The surface this binder covered on the NAD(P)H-hydrate epimerase of Nitrosopumilus maritimus centered on a glycine-rich loop with exposed backbone and a few hydrophobic side chains. Beside it lay a polar helix near the target's N-terminus and several charged patches. The binder was a 72-residue miniprotein. All structures and binding effects here were computed, and none was tested experimentally.

Target sequence: MEITVDQMYNIENKGHDMGFLKKFMMENAGAAAVKRLVEKLGNVDSKNILIFVGMGNNGGDGLVMARHLAGYNAKVTVMLLGNPENIKTEESNWNWSILEKMPSVKLMTGGTTNFDFKPDVIVDGILGTGISGEIREPYASAINYINQTDCYKFAVDVPSGLDPQTGETANIFTKCDMTVTFHKMKQGIPKRKDLTGELFAEKIGIPPEAEEGIL

Starting binder: MYYYYPLPDEEEEALKKYKPEKDARGFIQHLKDNDLKDLYEAAAYLYEAFLANGGSPDDPEGFFEYFDYRMS

Predicted complex (target, then binder):
Amino acid sequence: MEITVDQMYNIENKGHDMGFLKKFMMENAGAAAVKRLVEKLGNVDSKNILIFVGMGNNGGDGLVMARHLAGYNAKVTVMLLGNPENIKTEESNWNWSILEKMPSVKLMTGGTTNFDFKPDVIVDGILGTGISGEIREPYASAINYINQTDCYKFAVDVPSGLDPQTGETANIFTKCDMTVTFHKMKQGIPKRKDLTGELFAEKIGIPPEAEEGIL
Amino acid sequence: MYYYYPLPDEEEEALKKYKPEKDARGFIQHLKDNDLKDLYEAAAYLYEAFLANGGSPDDPEGFFEYFDYRMS
Repeated sequence: MEITVDQMYNIENKGHDMGFLKKFMMENAGAAAVKRLVEKLGNVDSKNILIFVGMGNNGGDGLVMARHLAGYNAKVTVMLLGNPENIKTEESNWNWSILEKMPSVKLMTGGTTNFDFKPDVIVDGILGTGISGEIREPYASAINYINQTDCYKFAVDVPSGLDPQTGETANIFTKCDMTVTFHKMKQGIPKRKDLTGELFAEKIGIPPEAEEGIL
Repeated sequence: MYYYYPLPDEEEEALKKYKPEKDARGFIQHLKDNDLKDLYEAAAYLYEAFLANGGSPDDPEGFFEYFDYRMS
């Protein structure tokens, strides 16, 4: 039932090779995450929602969330933690390019934590992978800000700094009120419900044939 | 094991400039030859993990996809 990080990687690639592209997986992931968040909060109309986005596909899921939450009339701000030229994947770039056309979403880049509003919700879309190591700037300052701010905290896939394979933490990590992980639960995540808060695994449309020979 | 994440800007730019048509060992040797320590350490570790996950030494595109997945 629970899977490894490498199994998830292989399943995603096999689904992609079957024609269910990673951009479709990302769309479903962001949609599922927003559905859980809105269901919990009941109403996000006019709420200030701040979304921290890293350079990889965890950030890309957060970008999808931004577009969906704007559709709920939330006041959405995205902070991309770096230079947009360094966004690592085609599917994340795709979603960034849509947001660039949307005045209903405030786009910020770089990594400042000086906001002229108090967030009602912070979305942690910074890191999702299981690589251990030192989390550096601009990610570290964003994680500190999330932890120091009194509001509802939502993690995309896994709280940043929590290793989804082992349950061990990096030098810095977020503590969240809800976490939505995608497709299947990863082995390390349920070991740290003190960090994840309420924890859900949401299906994202990956065909069961993509699991053949992997699980 | 210690991997710096995110990588220093110099190393991120080096990654963007590298053409993946070479094999993964060629990439790792390139990083070593140019003293890109943080990127070299990450790539060397992830190359061994890629192989352990059924990756092929003759599949540089597969390695770079795995590398990008694990670095984010």

The first mutant combined R70L and M71L, and its predicted effect on affinity was detrimental. In the binder's fourth helix, R70 had formed a salt bridge with target D6, and both residues had rested against target I131. Leucine cannot replace that charge pairing, but the mutant could not be placed reliably, and neither change could be blamed individually. The starting sequence remained the working design.

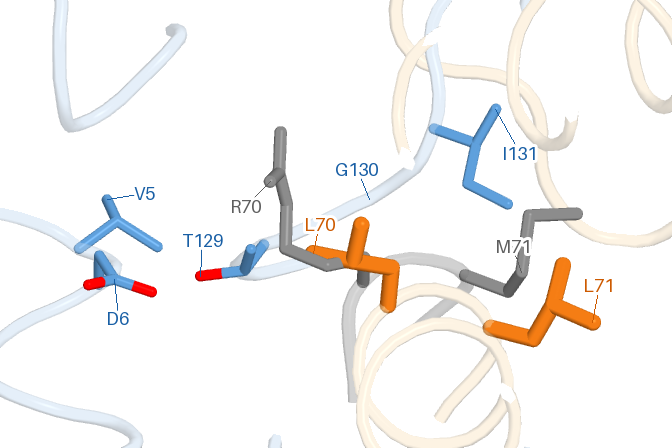
R70L and M71L near target D6 and I131, with old side chains in gray, new ones in orange and target residues in blue. The close-ups each come from a single predicted structure, whose polar contacts are dashed; the discussion ignores those that don't recur across predictions.

R70N, computed against the working design, came out flat for binding and was not kept. The asparagine gave up the salt bridge to target D6 and the packing against target I131, making a backbone hydrogen bond with I131 instead. Contacts also shifted elsewhere, so the salt bridge appeared either dispensable or readily compensated.

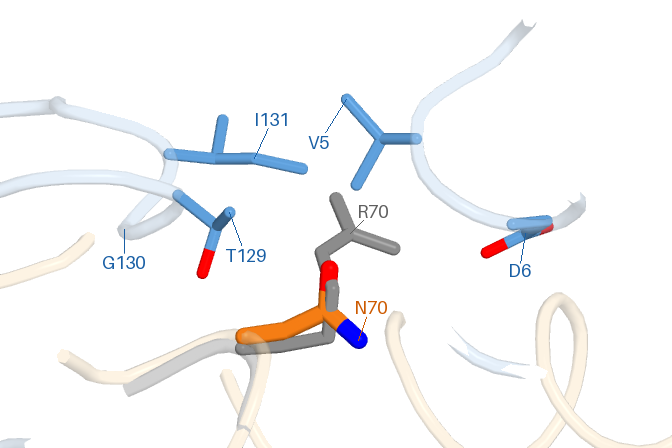
R70N beside target D6, T129 and I131.

The model suggested that E13S with K16L, both in the binder's first helix, did not affect recognition of the target. Binder E13 had lacked a steady partner, while K16 had hydrogen bonded to target N86. Leucine's side chain cannot make that bond, but the mutant's placement was too uncertain to explain the tolerance. Neither change was carried forward.

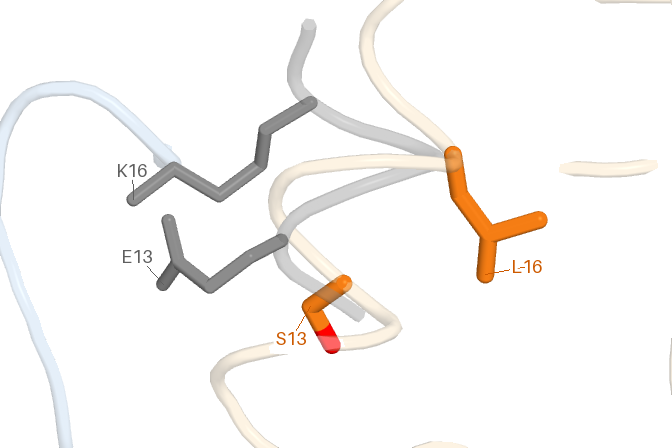
E13S and K16L, with the old binder laid onto the new pose and no target residue close enough to draw.

For Y69M, the expected effect on affinity was unfavorable. This fourth-helix tyrosine had lain against target Y9 and hydrogen bonded to target E12. Methionine has neither the ring nor the hydroxyl, which plausibly accounted for the loss, though no trustworthy pose was available to check. The tyrosine stayed.

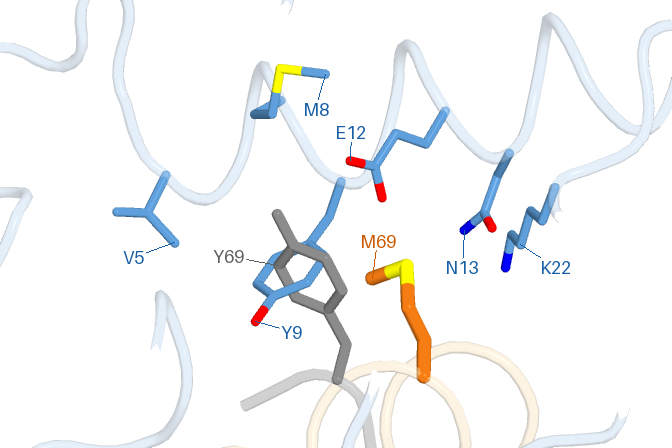
Y69M facing target M8, Y9 and E12.

Compared with the working design, E65D was computed to be positive for binding. The glutamate, also in the fourth helix, had only grazed target Y9 and N13. Aspartate hydrogen bonded to both, sat against Y9 and formed a salt bridge with target K22. Since the charge was unchanged, the likely benefit was geometric: a side chain one carbon shorter put the carboxylate where its partners could reach it. This mutant became the working design.

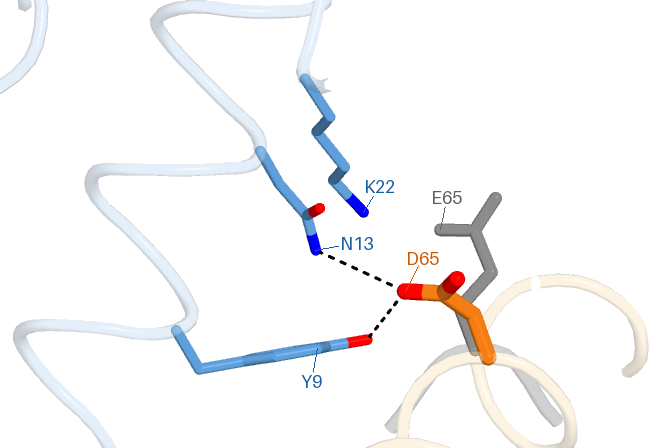
E65D with target Y9, N13 and K22.

Modeling indicated that S72N, at the binder's C-terminus, left recognition about the same. In the working design, serine made a backbone hydrogen bond with target G128, whereas asparagine leaned against target K88. The binder's N-terminus gained contacts with target S132, while binder L46 and R70 lost contacts with target I131. These trades may have canceled out, and serine was retained.

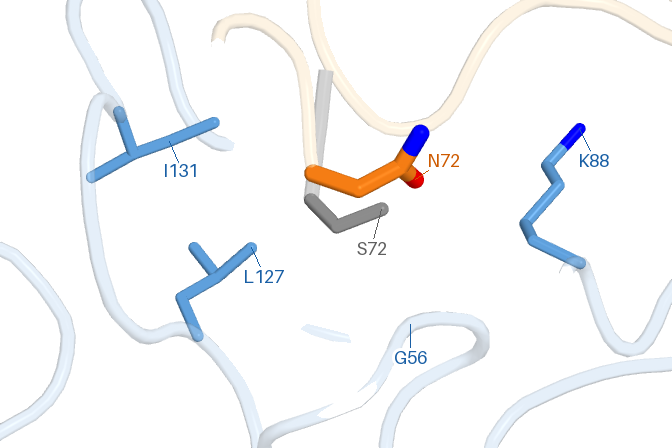
S72N among target G56, K88, L127 and I131.

The predicted effect of S72I on affinity was detrimental. Isoleucine touched target G56 and K88, but the backbone bond to target G128 was gone, as were the same two contacts with target I131. Asparagine had lost these without a net penalty, so the difference may have been a branched, nonpolar side chain fitting poorly beside exposed backbone and a lysine. The change was dropped.

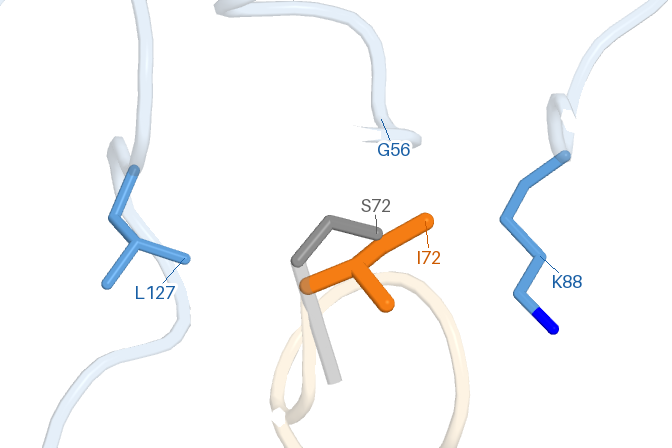
S72I near target G56, K88 and L127.

M1R was computed as negative for binding relative to the working design. The binder's first residue went from having no stable partner to contacting target S132 and forming a salt bridge with target D163, and binder Y2 gained backbone hydrogen bonds. Meanwhile, binder L46 and R70 again lost contacts with target I131. The contacts did not clearly explain the result, and methionine stayed despite the appealing new salt bridge.

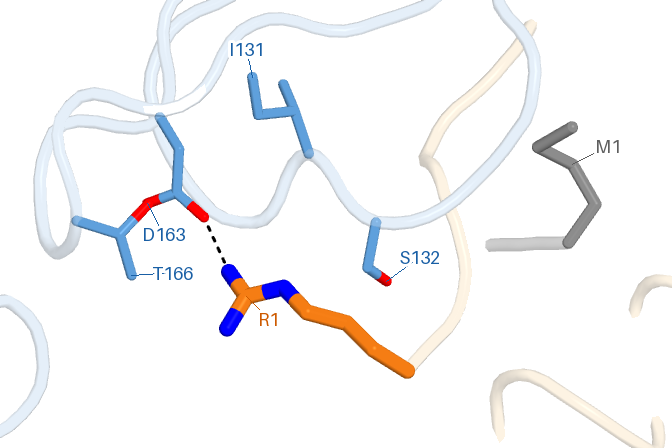
M1R near target S132 and D163, with the old binder laid onto the new pose.

The model suggested that P8N together with S72N enhanced recognition of the target. In the binder's N-terminal loop, P8 had rested on target R136, which N8 only brushed, and binder E11 now formed a salt bridge with that arginine. Binder N72 again traded the bond to target G128 for contact with target K88, and binder Y5 reached target L127. Because S72N alone had been neutral, the gain seemed to require P8N, either by itself or in combination. Removing the proline may have let the loop and first helix settle differently. Both changes entered the working design.

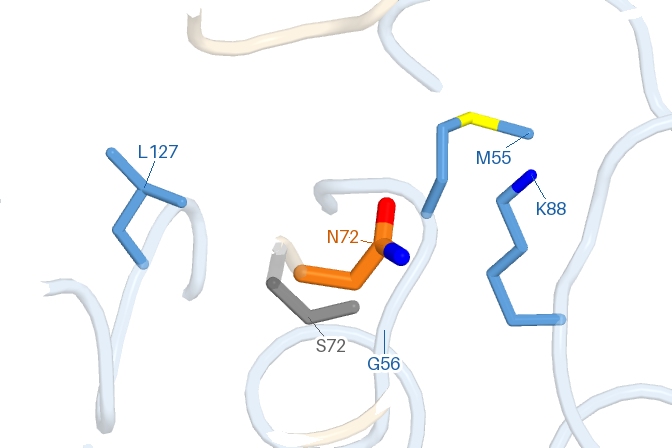
S72N with target M55, G56, K88 and L127.

For Y5I, the expected effect on affinity was strongly beneficial. In the binder's N-terminal loop, tyrosine had contacted target L127, I131, I135 and Y139 and hydrogen bonded to the I131 backbone. Isoleucine gave up that bond and the I135 contact but kept the other packing, along with backbone hydrogen bonds to target E134 and R136. A compact, beta-branched residue favors an extended backbone, so it may have supported this strand-like pairing while fitting the hydrophobic patch more comfortably. Elsewhere, binder Y2 settled against target G133 and E134, and binder K16 gained a salt bridge to target E85. The change was carried forward.

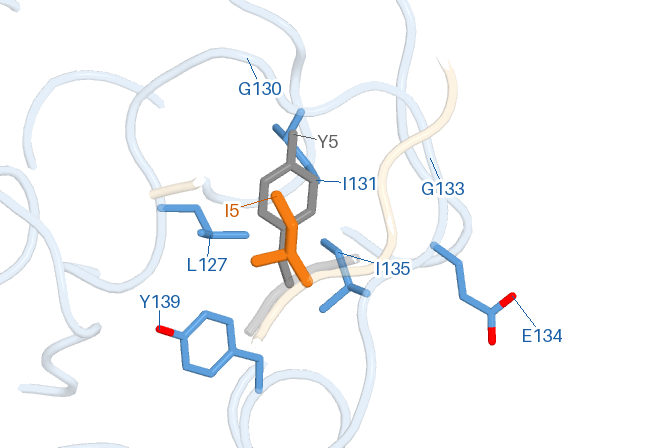
Y5I among target L127, I131, E134, I135 and Y139.

Against this working design, N72R was computed to be strongly negative for binding. By now, binder N72 sat against target G56 and K88 and had a backbone hydrogen bond to target G128. Arginine bonded to the G56 backbone instead and brought its positive charge close to K88. Repulsion was a likely cause, perhaps compounded by binder Y3 losing its backbone bond to target E134. Asparagine stayed.

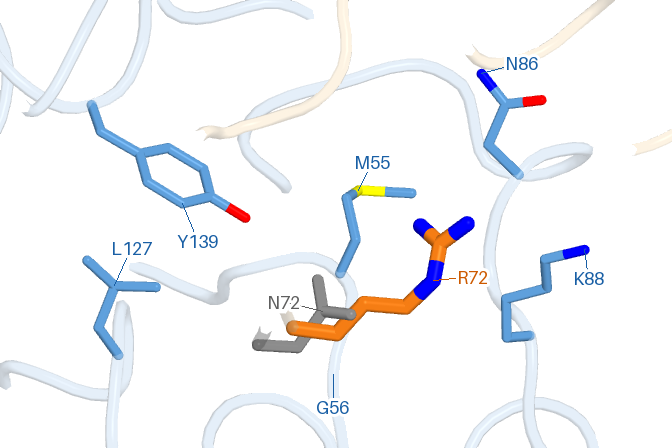
N72R near target G56, N86 and K88.

According to the model, Y4H hindered recognition of the target. Like the tyrosine in this N-terminal loop position, histidine lay against target E134 and R136, and it added hydrogen bonds to both. However, binder Y2 lost contact with target E134, and binder N72 with target G56. The larger ring may have covered those long side chains better, and exposed hydrogen bonds often add little because water competes for them. The change was not kept.

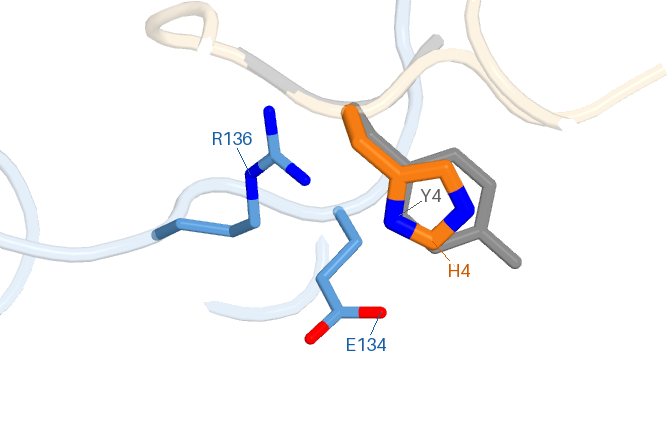
Y4H alongside target E134 and R136.

K16N had a detrimental predicted effect on affinity. In the first helix, asparagine preserved the hydrogen bond to target N86 but lost the salt bridge to target E85. That bridge had been absent when K16L was tolerated alongside E13S, which suggested that the lysine mattered more once it could reach E85. Binder Y2 and Y66 also lost contacts, so the bridge may not have been the whole cause. Lysine was retained.

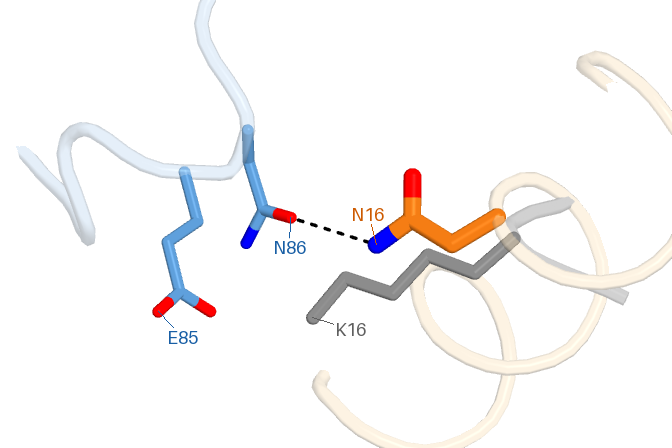
K16N next to target E85 and N86.

N72I, computed against the working design, came out strongly negative for binding and was discarded. Isoleucine still touched target G56 and K88 but lacked the backbone bond to target G128. Binder Y2 also lost its packing, and binder K16 its salt bridge. As with S72I, a branched hydrophobic residue seemed to suit this site poorly, possibly disturbing how the rest of the binder sat.

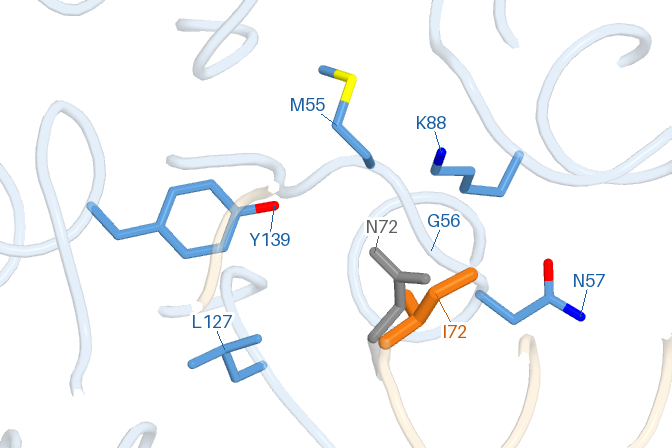
N72I among target G56, N57, K88 and L127.

The best design overall carried Y5I, P8N, E65D and S72N. It was predicted to bind far better than the starting binder, and its interface was modeled with confidence.

Final binder: MYYYIPLNDEEEEALKKYKPEKDARGFIQHLKDNDLKDLYEAAAYLYEAFLANGGSPDDPEGFFDYFDYRMN

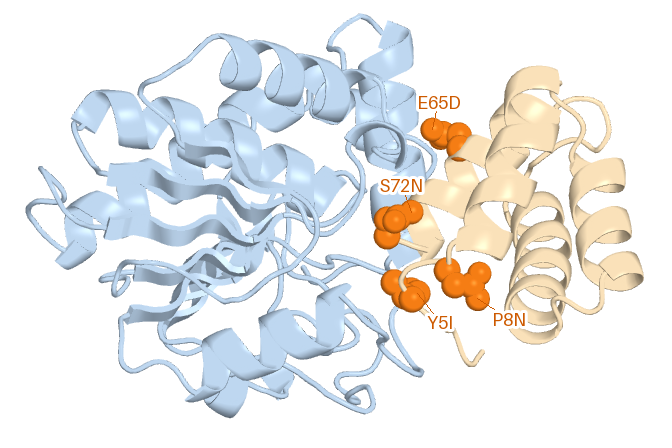
The whole final complex, with the target in pale blue, the binder in pale orange and side chains that differ from the start as orange spheres.

Overall, the predictions favored an extended binder segment pairing with the backbone of target E134 and R136, with tyrosine at binder position 4 and a compact hydrophobe at position 5 against target L127, I131 and Y139. Facing the target's N-terminal helix, they favored a short acidic residue at binder position 65 and tyrosine at 69. The preferred design also matched charges, binder E11 with target R136 and binder K16 with target E85, and had asparagine in place of proline at position 8, tested only alongside N72. Binder position 72 did best with a small polar side chain. The changes to avoid were isoleucine or positive charge there, beside target K88, as well as arginine at binder position 1 and paired leucines at 70 and 71.